The target is a GCN5-related N-acetyltransferase from the Terrabacteria group.

Target sequence: MEHLTLRPASLSDASAIARLMEQLGYPTETQEMEERLTGLLSQSDYQTLVAERNRRIVGMIGLHVGHSYEKNGVYGQIVALVVEQAHQGQHIGSSLVAEGERWLKTRGVQIIIVNSGMHRQAAHRFYEHLGYQATGIRLVKTFA

Starting nanobody, numbered sequentially along the chain: EVQLVESGGGLVQAGGSLRLSCVASGITVSKHQMAWYRQPPGNERDWVATIQFDDTWYADSVKGRFTVSRDNAKNTLYLQMNSLEPEDTATYYCWDGLTRIWGQGTLVTVSS

Predicted complex (target, then binder):
């Protein structure tokens, strides 16, 4: 198995992350991604990890820690997960999730919610294999 | 002007230890994503470790042997390197992920 490095993203990864956002359906210029990352990297309740193989960024996961109203403590969110199409089926996604879960656990998280735009049945099967359960629907309102 | 100045490199026997320092000016190290990279002779730079807020991350090849830390009063980043191996021989660079500024590097040579 080719060696996979999981590490925090930096601004130098903006172009690669923008490419991954486009694959996810969100056309993104490098400068737009630099602006988003600048904000995200300055927030201690967010974490962005990249997967690197042969010095190429081949995937990323975005994570957030939120406060719960239903119980004392915090909950975690996977807010983005994307693996470069050419590199799918090689456990990169599960590796990113495992590292993200490890980070969330160090923050005291016991419950993780997936809030990414994962609308495909393959994404549901992927998360179910990792122990996640579908429990509801996502509702969205956009103001004009 | 942002400046990162590494020191602490040198020649050490396998199994030994070194502590690298990176003194920063023009930024506050506790507010930036700071990292160590290394460039082995004849090779490209490899990520070694990152510190951001209270989180630390390590390349697999150095986990358990290297520790990244900082001293906020001195605005200084550290890399404690224990159980050094000849494969750790490289020029080590300090890096600021927000400004993308590199230090000039400090050479570590590990002899057998």
């Amino acid at each position: 198995m080719e060696h996979l490095t999981l590490r925090p993203a930096s601004l130098s990864d903006a172009s690669a992350i923008a490419r991954l956002m486009e694959q996810l359906g969100y056309p993104t210029e490098t400068q737009e991604m630099e602006e988003r990352l600048t904000g995200l990297l300055s927030q201690s309740d967010y974490q962005t990890l990249v997967a690197e193989r042969n010095r190429r960024i081949v995937g990323m996961i975005g994570l957030h820690v939120g406060h719960s109203y239903e119980k004392n403590g915090v909950y975690g969110q996977i807010v983005a997960l994307v693996v470069e199409q050419a590199h799918q089926g090689q456990h990169i996604g599960s590796s990113l999730v495992a590292e993200g879960e490890r980070w969330l656990k160090t923050r005291g998280v016991q419950i993780i919610i997936v809030n990414s735009g994962m609308h495909r049945q393959a994404a549901h099967r992927f998360y179910e294999h990792l122990g996640y359960q579908a429990t509801g629907i996502r509702l969205v309102k956009t103001f004009a | 002007e942002v400046q990162l100045v590494e020191s602490g490199g040198g020649l050490v026997q396998a199994g030994g230890s070194l502590r690298l320092s990176c003194v920063a000016s023009g930024i506050t190290v506790s507010k930036h994503q700071m990292a160590w990279y290394r460039q082995p002779p004849g090779n490209e730079r490899d990520w070694v470790a990152t510190i951001q807020f209270d989180d630390t991350w390590y390349a697999d090849s150095v986990k358990g042997r290297f520790t990244v830390s900082r001293d906020n009063a001195k605005n200084t980043l550290y890399l404690q390197m224990n159980s050094l191996e000849p494969e750790d021989t490289a020029t080590y660079y300090c890096w600021d992920g927000l400004t993308r500024i590199w230090g000039q590097g400090t050479l570590v040579t590990v002899s057998s």

All structures and outcomes here come from computation, and no affinity has been measured.

## Step 1: W57Y

Problem: Is W57Y, in the binder's CDR2, tolerated without loss of predicted affinity?

Solution: No, predicted affinity drops sharply. W57 lies against target P8, Q47, L49 and W103. Tyrosine keeps P8 and L49 and hydrogen-bonds to Q47, but loses W103. Binder D55 also stops packing on W103, and binder Q52 loses its hydrogen bond to the target's L41 backbone. The smaller ring probably cannot span this patch, so the starting design remains the baseline.

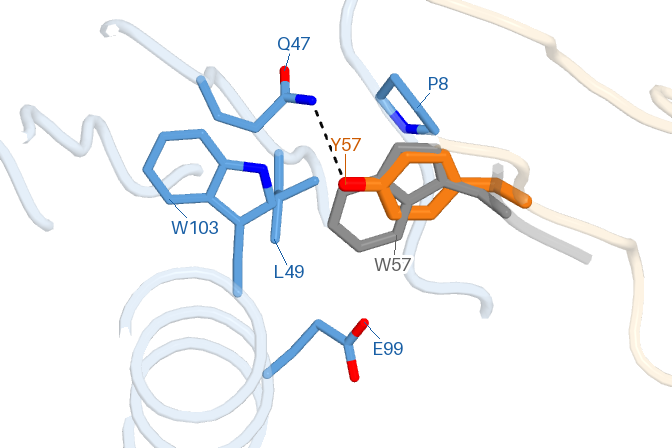
W57Y beside target P8, Q47, L49, E99 and W103, with the old side chain gray, the new one orange and target residues blue. The close-ups each come from a single predicted structure, whose polar contacts are dashed; some don't hold up in repeat predictions, and the text doesn't count them.

## Step 2: R100W

Problem: Can you tell how predicted binding shifts, if at all, with R100W in CDR3?

Solution: It shifts far downward. R100 rests on target L11 and forms a salt bridge with target E34. Tryptophan touches L11, S12 and E34 but has no charge, and the added surface apparently cannot make up for the lost ion pair.

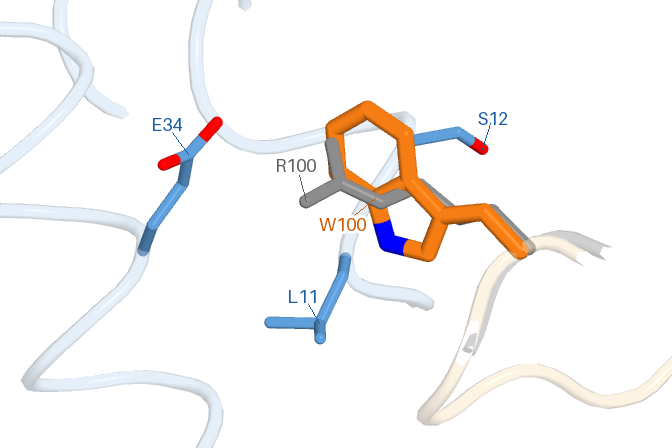
R100W with target L11, S12 and E34.

## Step 3: G97K

Problem: Does G97K, in CDR3, bring stronger predicted binding than the baseline?

Solution: No, predicted binding weakens greatly. G97 only grazes target S10 and L11, and the lysine variant cannot be placed on the target with confidence. Glycine may allow a close approach that a long, charged side chain obstructs.

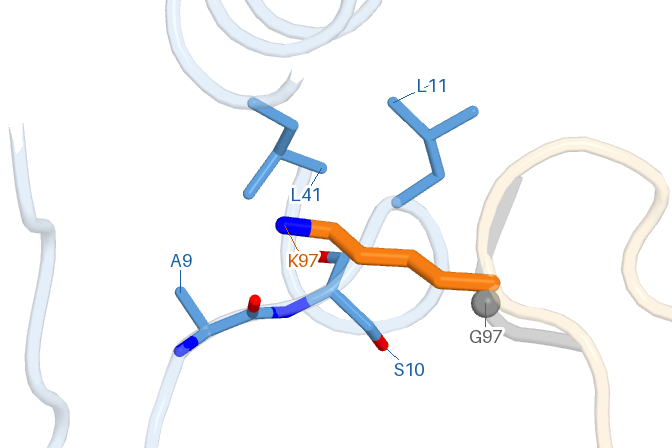
G97K laid onto the earlier design's pose, with target A9, S10, L11 and L41.

## Step 4: Q33F

Problem: Is predicted binding worse or better with Q33F in CDR1?

Solution: Much worse. Q33 hydrogen-bonds to the backbone of target A9 and sits against S10. With phenylalanine, no reliable binding arrangement emerges, plausibly because the ring adds bulk and cannot make that bond.

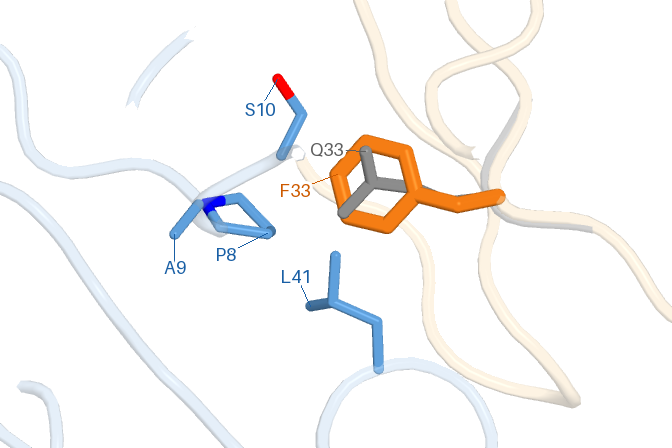
Q33F with target P8, A9, S10 and L41.

## Step 5: M34L

Problem: In which direction does M34L, in CDR1, push predicted binding?

Solution: Upward. Neither residue makes lasting contact with the target, so contacts do not explain the gain. This position usually faces a nanobody's core, where leucine might steady the loop. M34L joins the baseline.

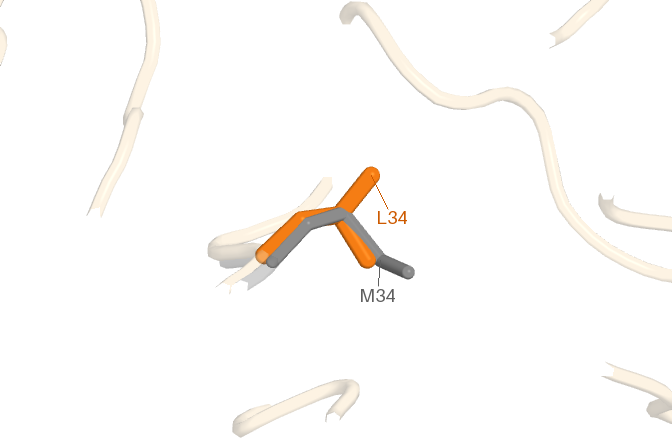
M34L, with no target residue near enough to draw.

## Step 6: L98S

Problem: What does L98S, in CDR3, do to the predicted strength of the complex?

Solution: Nothing notable. L98 leans on target L41, whereas serine only brushes target L11. That hydrophobic contact seems to contribute little, and the baseline keeps leucine.

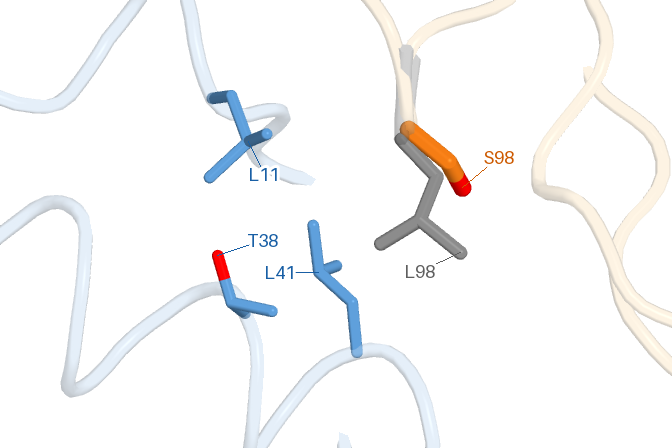
L98S with target L11, T38 and L41.

## Step 7: R100F

Problem: Can the binder accept R100F in CDR3 without losing predicted affinity?

Solution: No, the predicted loss is large. Arginine contacts target L11 and pairs with E34, while the phenylalanine variant finds no dependable position on the target. As with tryptophan, the missing positive charge is a likely cause.

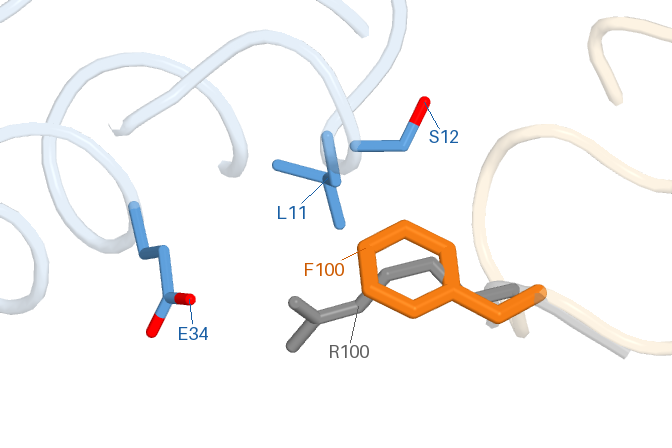
R100F with target L11, S12 and E34.

## Step 8: G97M

Problem: How does computed binding shift, if at all, with G97M in CDR3?

Solution: It shifts steeply downward. In the current baseline, G97 forms a backbone-to-backbone hydrogen bond with target L11. Methionine loses it and lies against target S10.

The neighbors rearrange too: binder Q33 moves its hydrogen bond from the target's A9 backbone to that of L41, and binder Q52 trades its L41 bond for contact with target P8. A side chain at 97 seems to disturb the fit well beyond its own position.

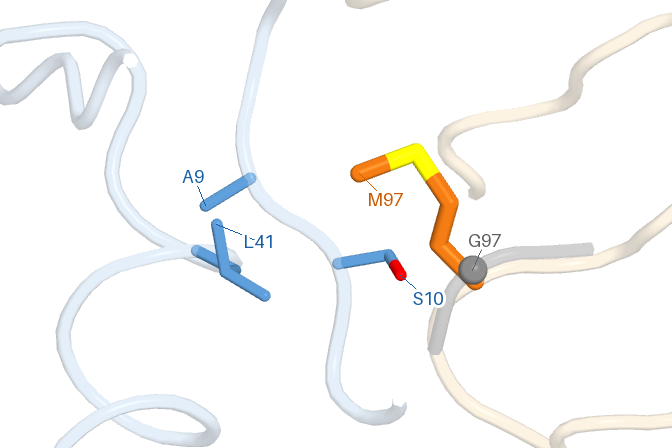
G97M with target A9, S10 and L41.

## Step 9: Q33F and G97S

Problem: Do Q33F in CDR1 and G97S in CDR3 together give stronger predicted binding than the baseline?

Solution: No, predicted binding is far weaker. F33 rests on target L41 instead of bonding to A9, and S97 touches target S10 without glycine's backbone bond to L11. Binder R45 and Q52 also lose their hydrogen bonds to target R55 and L41, respectively. Q33F was already damaging in the starting design, but this pair cannot show serine's share.

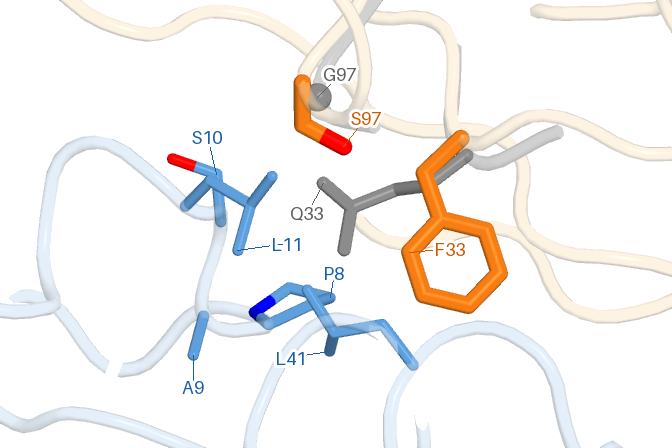
Q33F and G97S with target P8, A9, S10, L11 and L41.

## Step 10: G97S

Problem: Is predicted binding worse or better with G97S alone?

Solution: Worse, though less drastically than with the pair. Serine touches target S10 and still hydrogen-bonds to the L11 backbone, but glycine's backbone-to-backbone pairing is gone. Lysine and methionine cost more, which suggests that space is tight even for a small side chain.

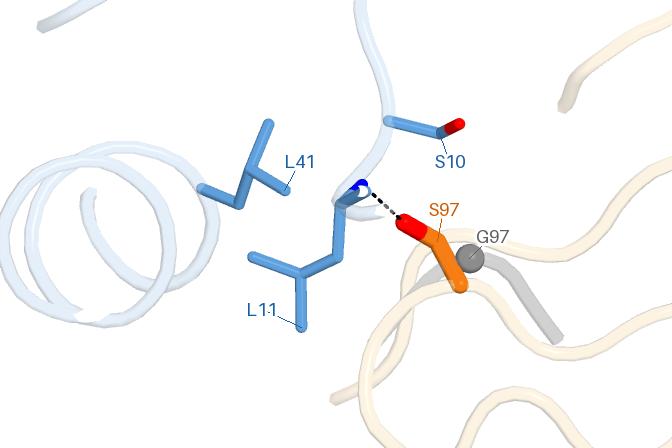
G97S with target S10, L11 and L41.

## Step 11: F53S and R100Y

Problem: Which way do F53S in CDR2 and R100Y in CDR3 together push predicted binding?

Solution: Far downward. In the baseline, F53 covers target S42, Q43 and S44, while R100 engages target L11 and E34. The variant gives up both that ring and that charge, and yields no trustworthy model of the complex. This step cannot divide the blame between the replacements.

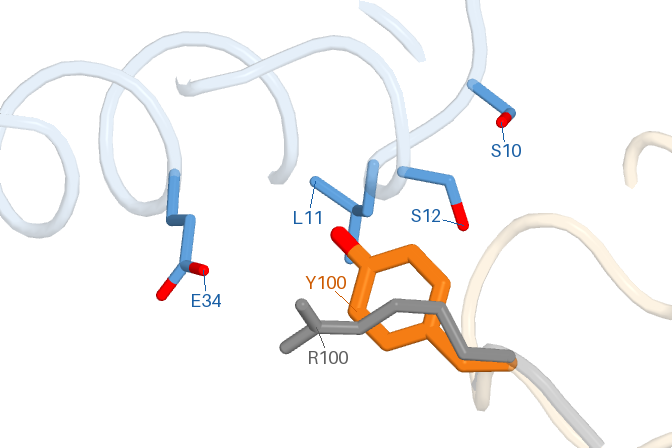
R100Y laid onto the earlier design's pose, with target S10, L11, S12 and E34.

## Step 12: R100Y

Problem: What does R100Y alone do to the predicted strength of the complex?

Solution: It weakens it greatly, even with F53 intact. Tyrosine lies against target L11 and S12 and hydrogen-bonds to the L11 backbone, but the salt bridge to E34 disappears. All three aromatic replacements fare badly, which points to a need for arginine's charge, perhaps along with its flexible reach.

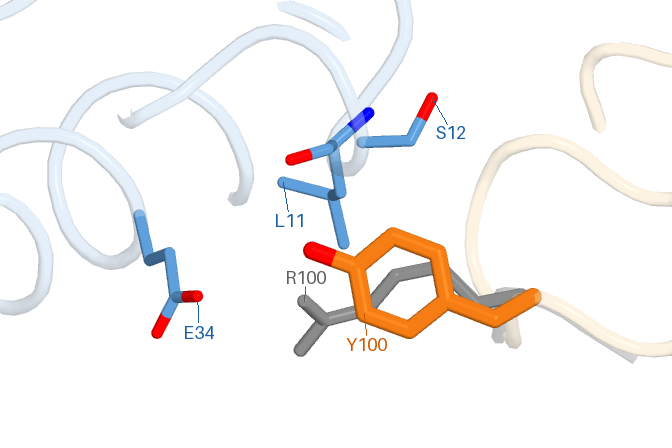
R100Y with target L11, S12 and E34.

## Step 13: F53Y

Problem: Is F53Y, in CDR2, tolerated without loss of predicted affinity?

Solution: No, predicted affinity falls. Tyrosine keeps phenylalanine's contacts with target Q43 and S44, but exchanges packing on S42 for a hydrogen bond to its backbone. A new bond need not be a net gain: the hydroxyl must shed water to form it, and may nudge the ring out of place.

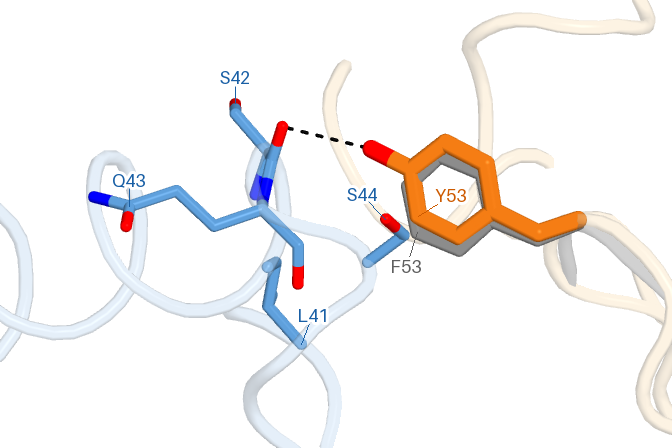
F53Y with target L41, S42, Q43 and S44.

## Step 14: D55S

Problem: Can you tell how predicted binding shifts, if at all, with D55S in CDR2?

Solution: It shifts upward. Aspartate and serine both hydrogen-bond to target W103, so the contacts offer no clear explanation. Serine may keep the bond while avoiding the cost of partly burying a charge. D55S joins M34L in the baseline.

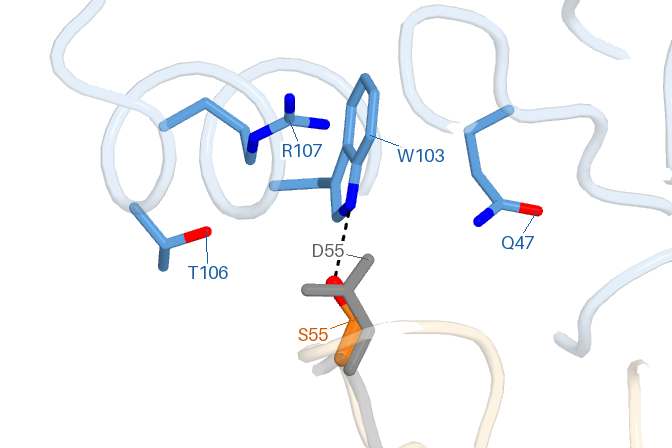
D55S with target Q47, W103, T106 and R107.

## Step 15: F53L

Problem: Does F53L, in CDR2, bring stronger predicted binding than the baseline?

Solution: No, predicted binding weakens. Of target S42, Q43 and S44, leucine reaches only S44. Binder Q33 gains contact with target S10, while binder Q52 loses a hydrogen bond to target Q47. Taken with F53Y, this suggests that the loop suits a flat ring without a hydroxyl.

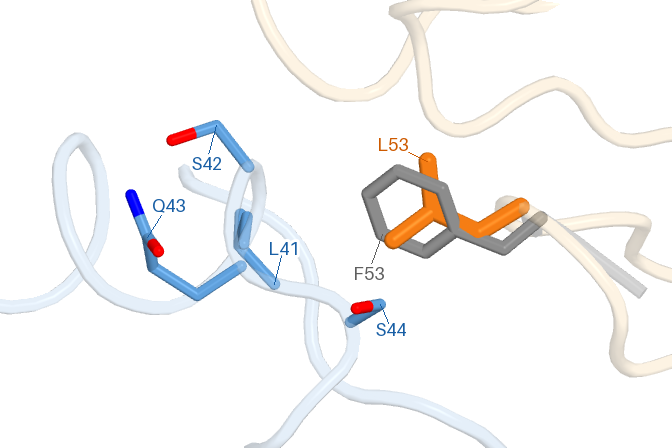
F53L with target L41, S42, Q43 and S44.

## Step 16: T28D and T99I

Problem: Is predicted binding worse or better with T28D in CDR1 and T99I in CDR3?

Solution: Better. Neither position touches the target consistently, before or after. Binder Q33 gains contact with target S10, and binder Q52 loses its bond to the target's L41 backbone. These changes do not clearly explain the gain, and neither replacement can be credited alone. Both enter the baseline.

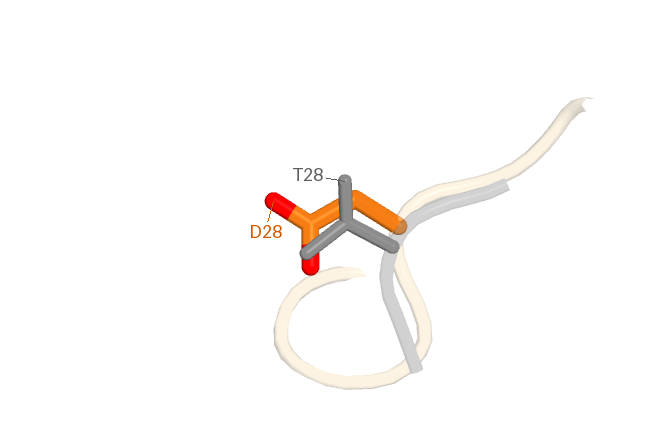
T28D, with no target residue near enough to draw.

## Step 17: L98S

Problem: In which direction does L98S push predicted binding in this updated baseline?

Solution: Nowhere; it stays about level. L98 now rests on target T38 and L41, whereas serine merely skims target L11 and L41. Binder W95 picks up contact with target S12, which may compensate. As in step 6, leucine looks dispensable, but the baseline is unchanged.

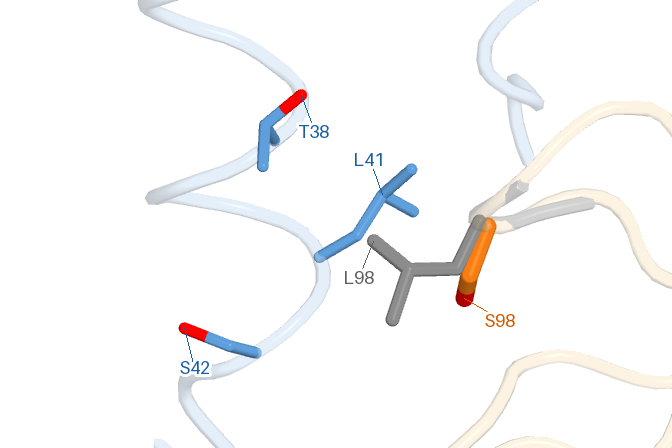
L98S with target T38, L41 and S42.

## What the target wants

The best design carries T28D, M34L, D55S and T99I, and is predicted to bind far better than the start, with a confidently modelled interface.

Final sequence: EVQLVESGGGLVQAGGSLRLSCVASGIDVSKHQLAWYRQPPGNERDWVATIQFDSTWYADSVKGRFTVSRDNAKNTLYLQMNSLEPEDTATYYCWDGLIRIWGQGTLVTVSS

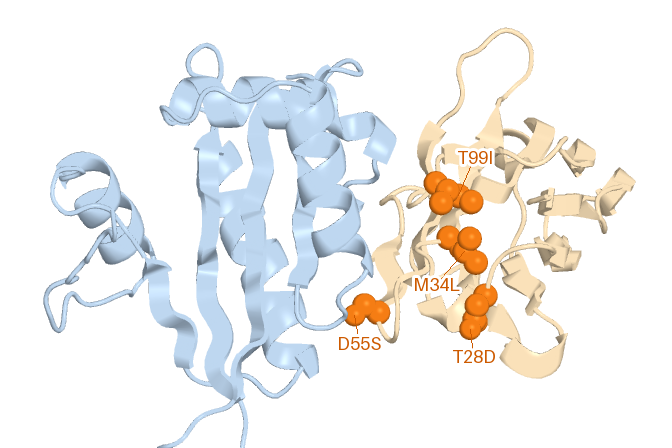
The whole final complex, with the target pale blue, the binder pale orange and the side chains that differ from the start as orange spheres.

The predictions favor keeping five binder residues. Q33 supplies a polar side chain for the target's A9 backbone. F53 lays a plain aromatic ring over target S42, Q43 and S44. W57 provides a broad surface across target P8, Q47, L49, E99 and W103. G97, having no side chain, can pair its backbone with that of target L11. R100 brings a positive charge to target E34.

Binder E44, R45 and D46 also engage target R55, while binder W47, T50 and D60 meet the target's N-terminal stretch, but none of these was varied.

At binder position 55, the predictions prefer a small, neutral hydrogen-bond partner for target W103, and position 98 accepts leucine or serine. Positions without direct contact also deserve attention, as M34L and the T28D and T99I pair show. The predictions argue against an aromatic at 33 or 100, a side chain at 97, a smaller ring at 57, and tyrosine or leucine at 53, even when the replacement offers a new contact.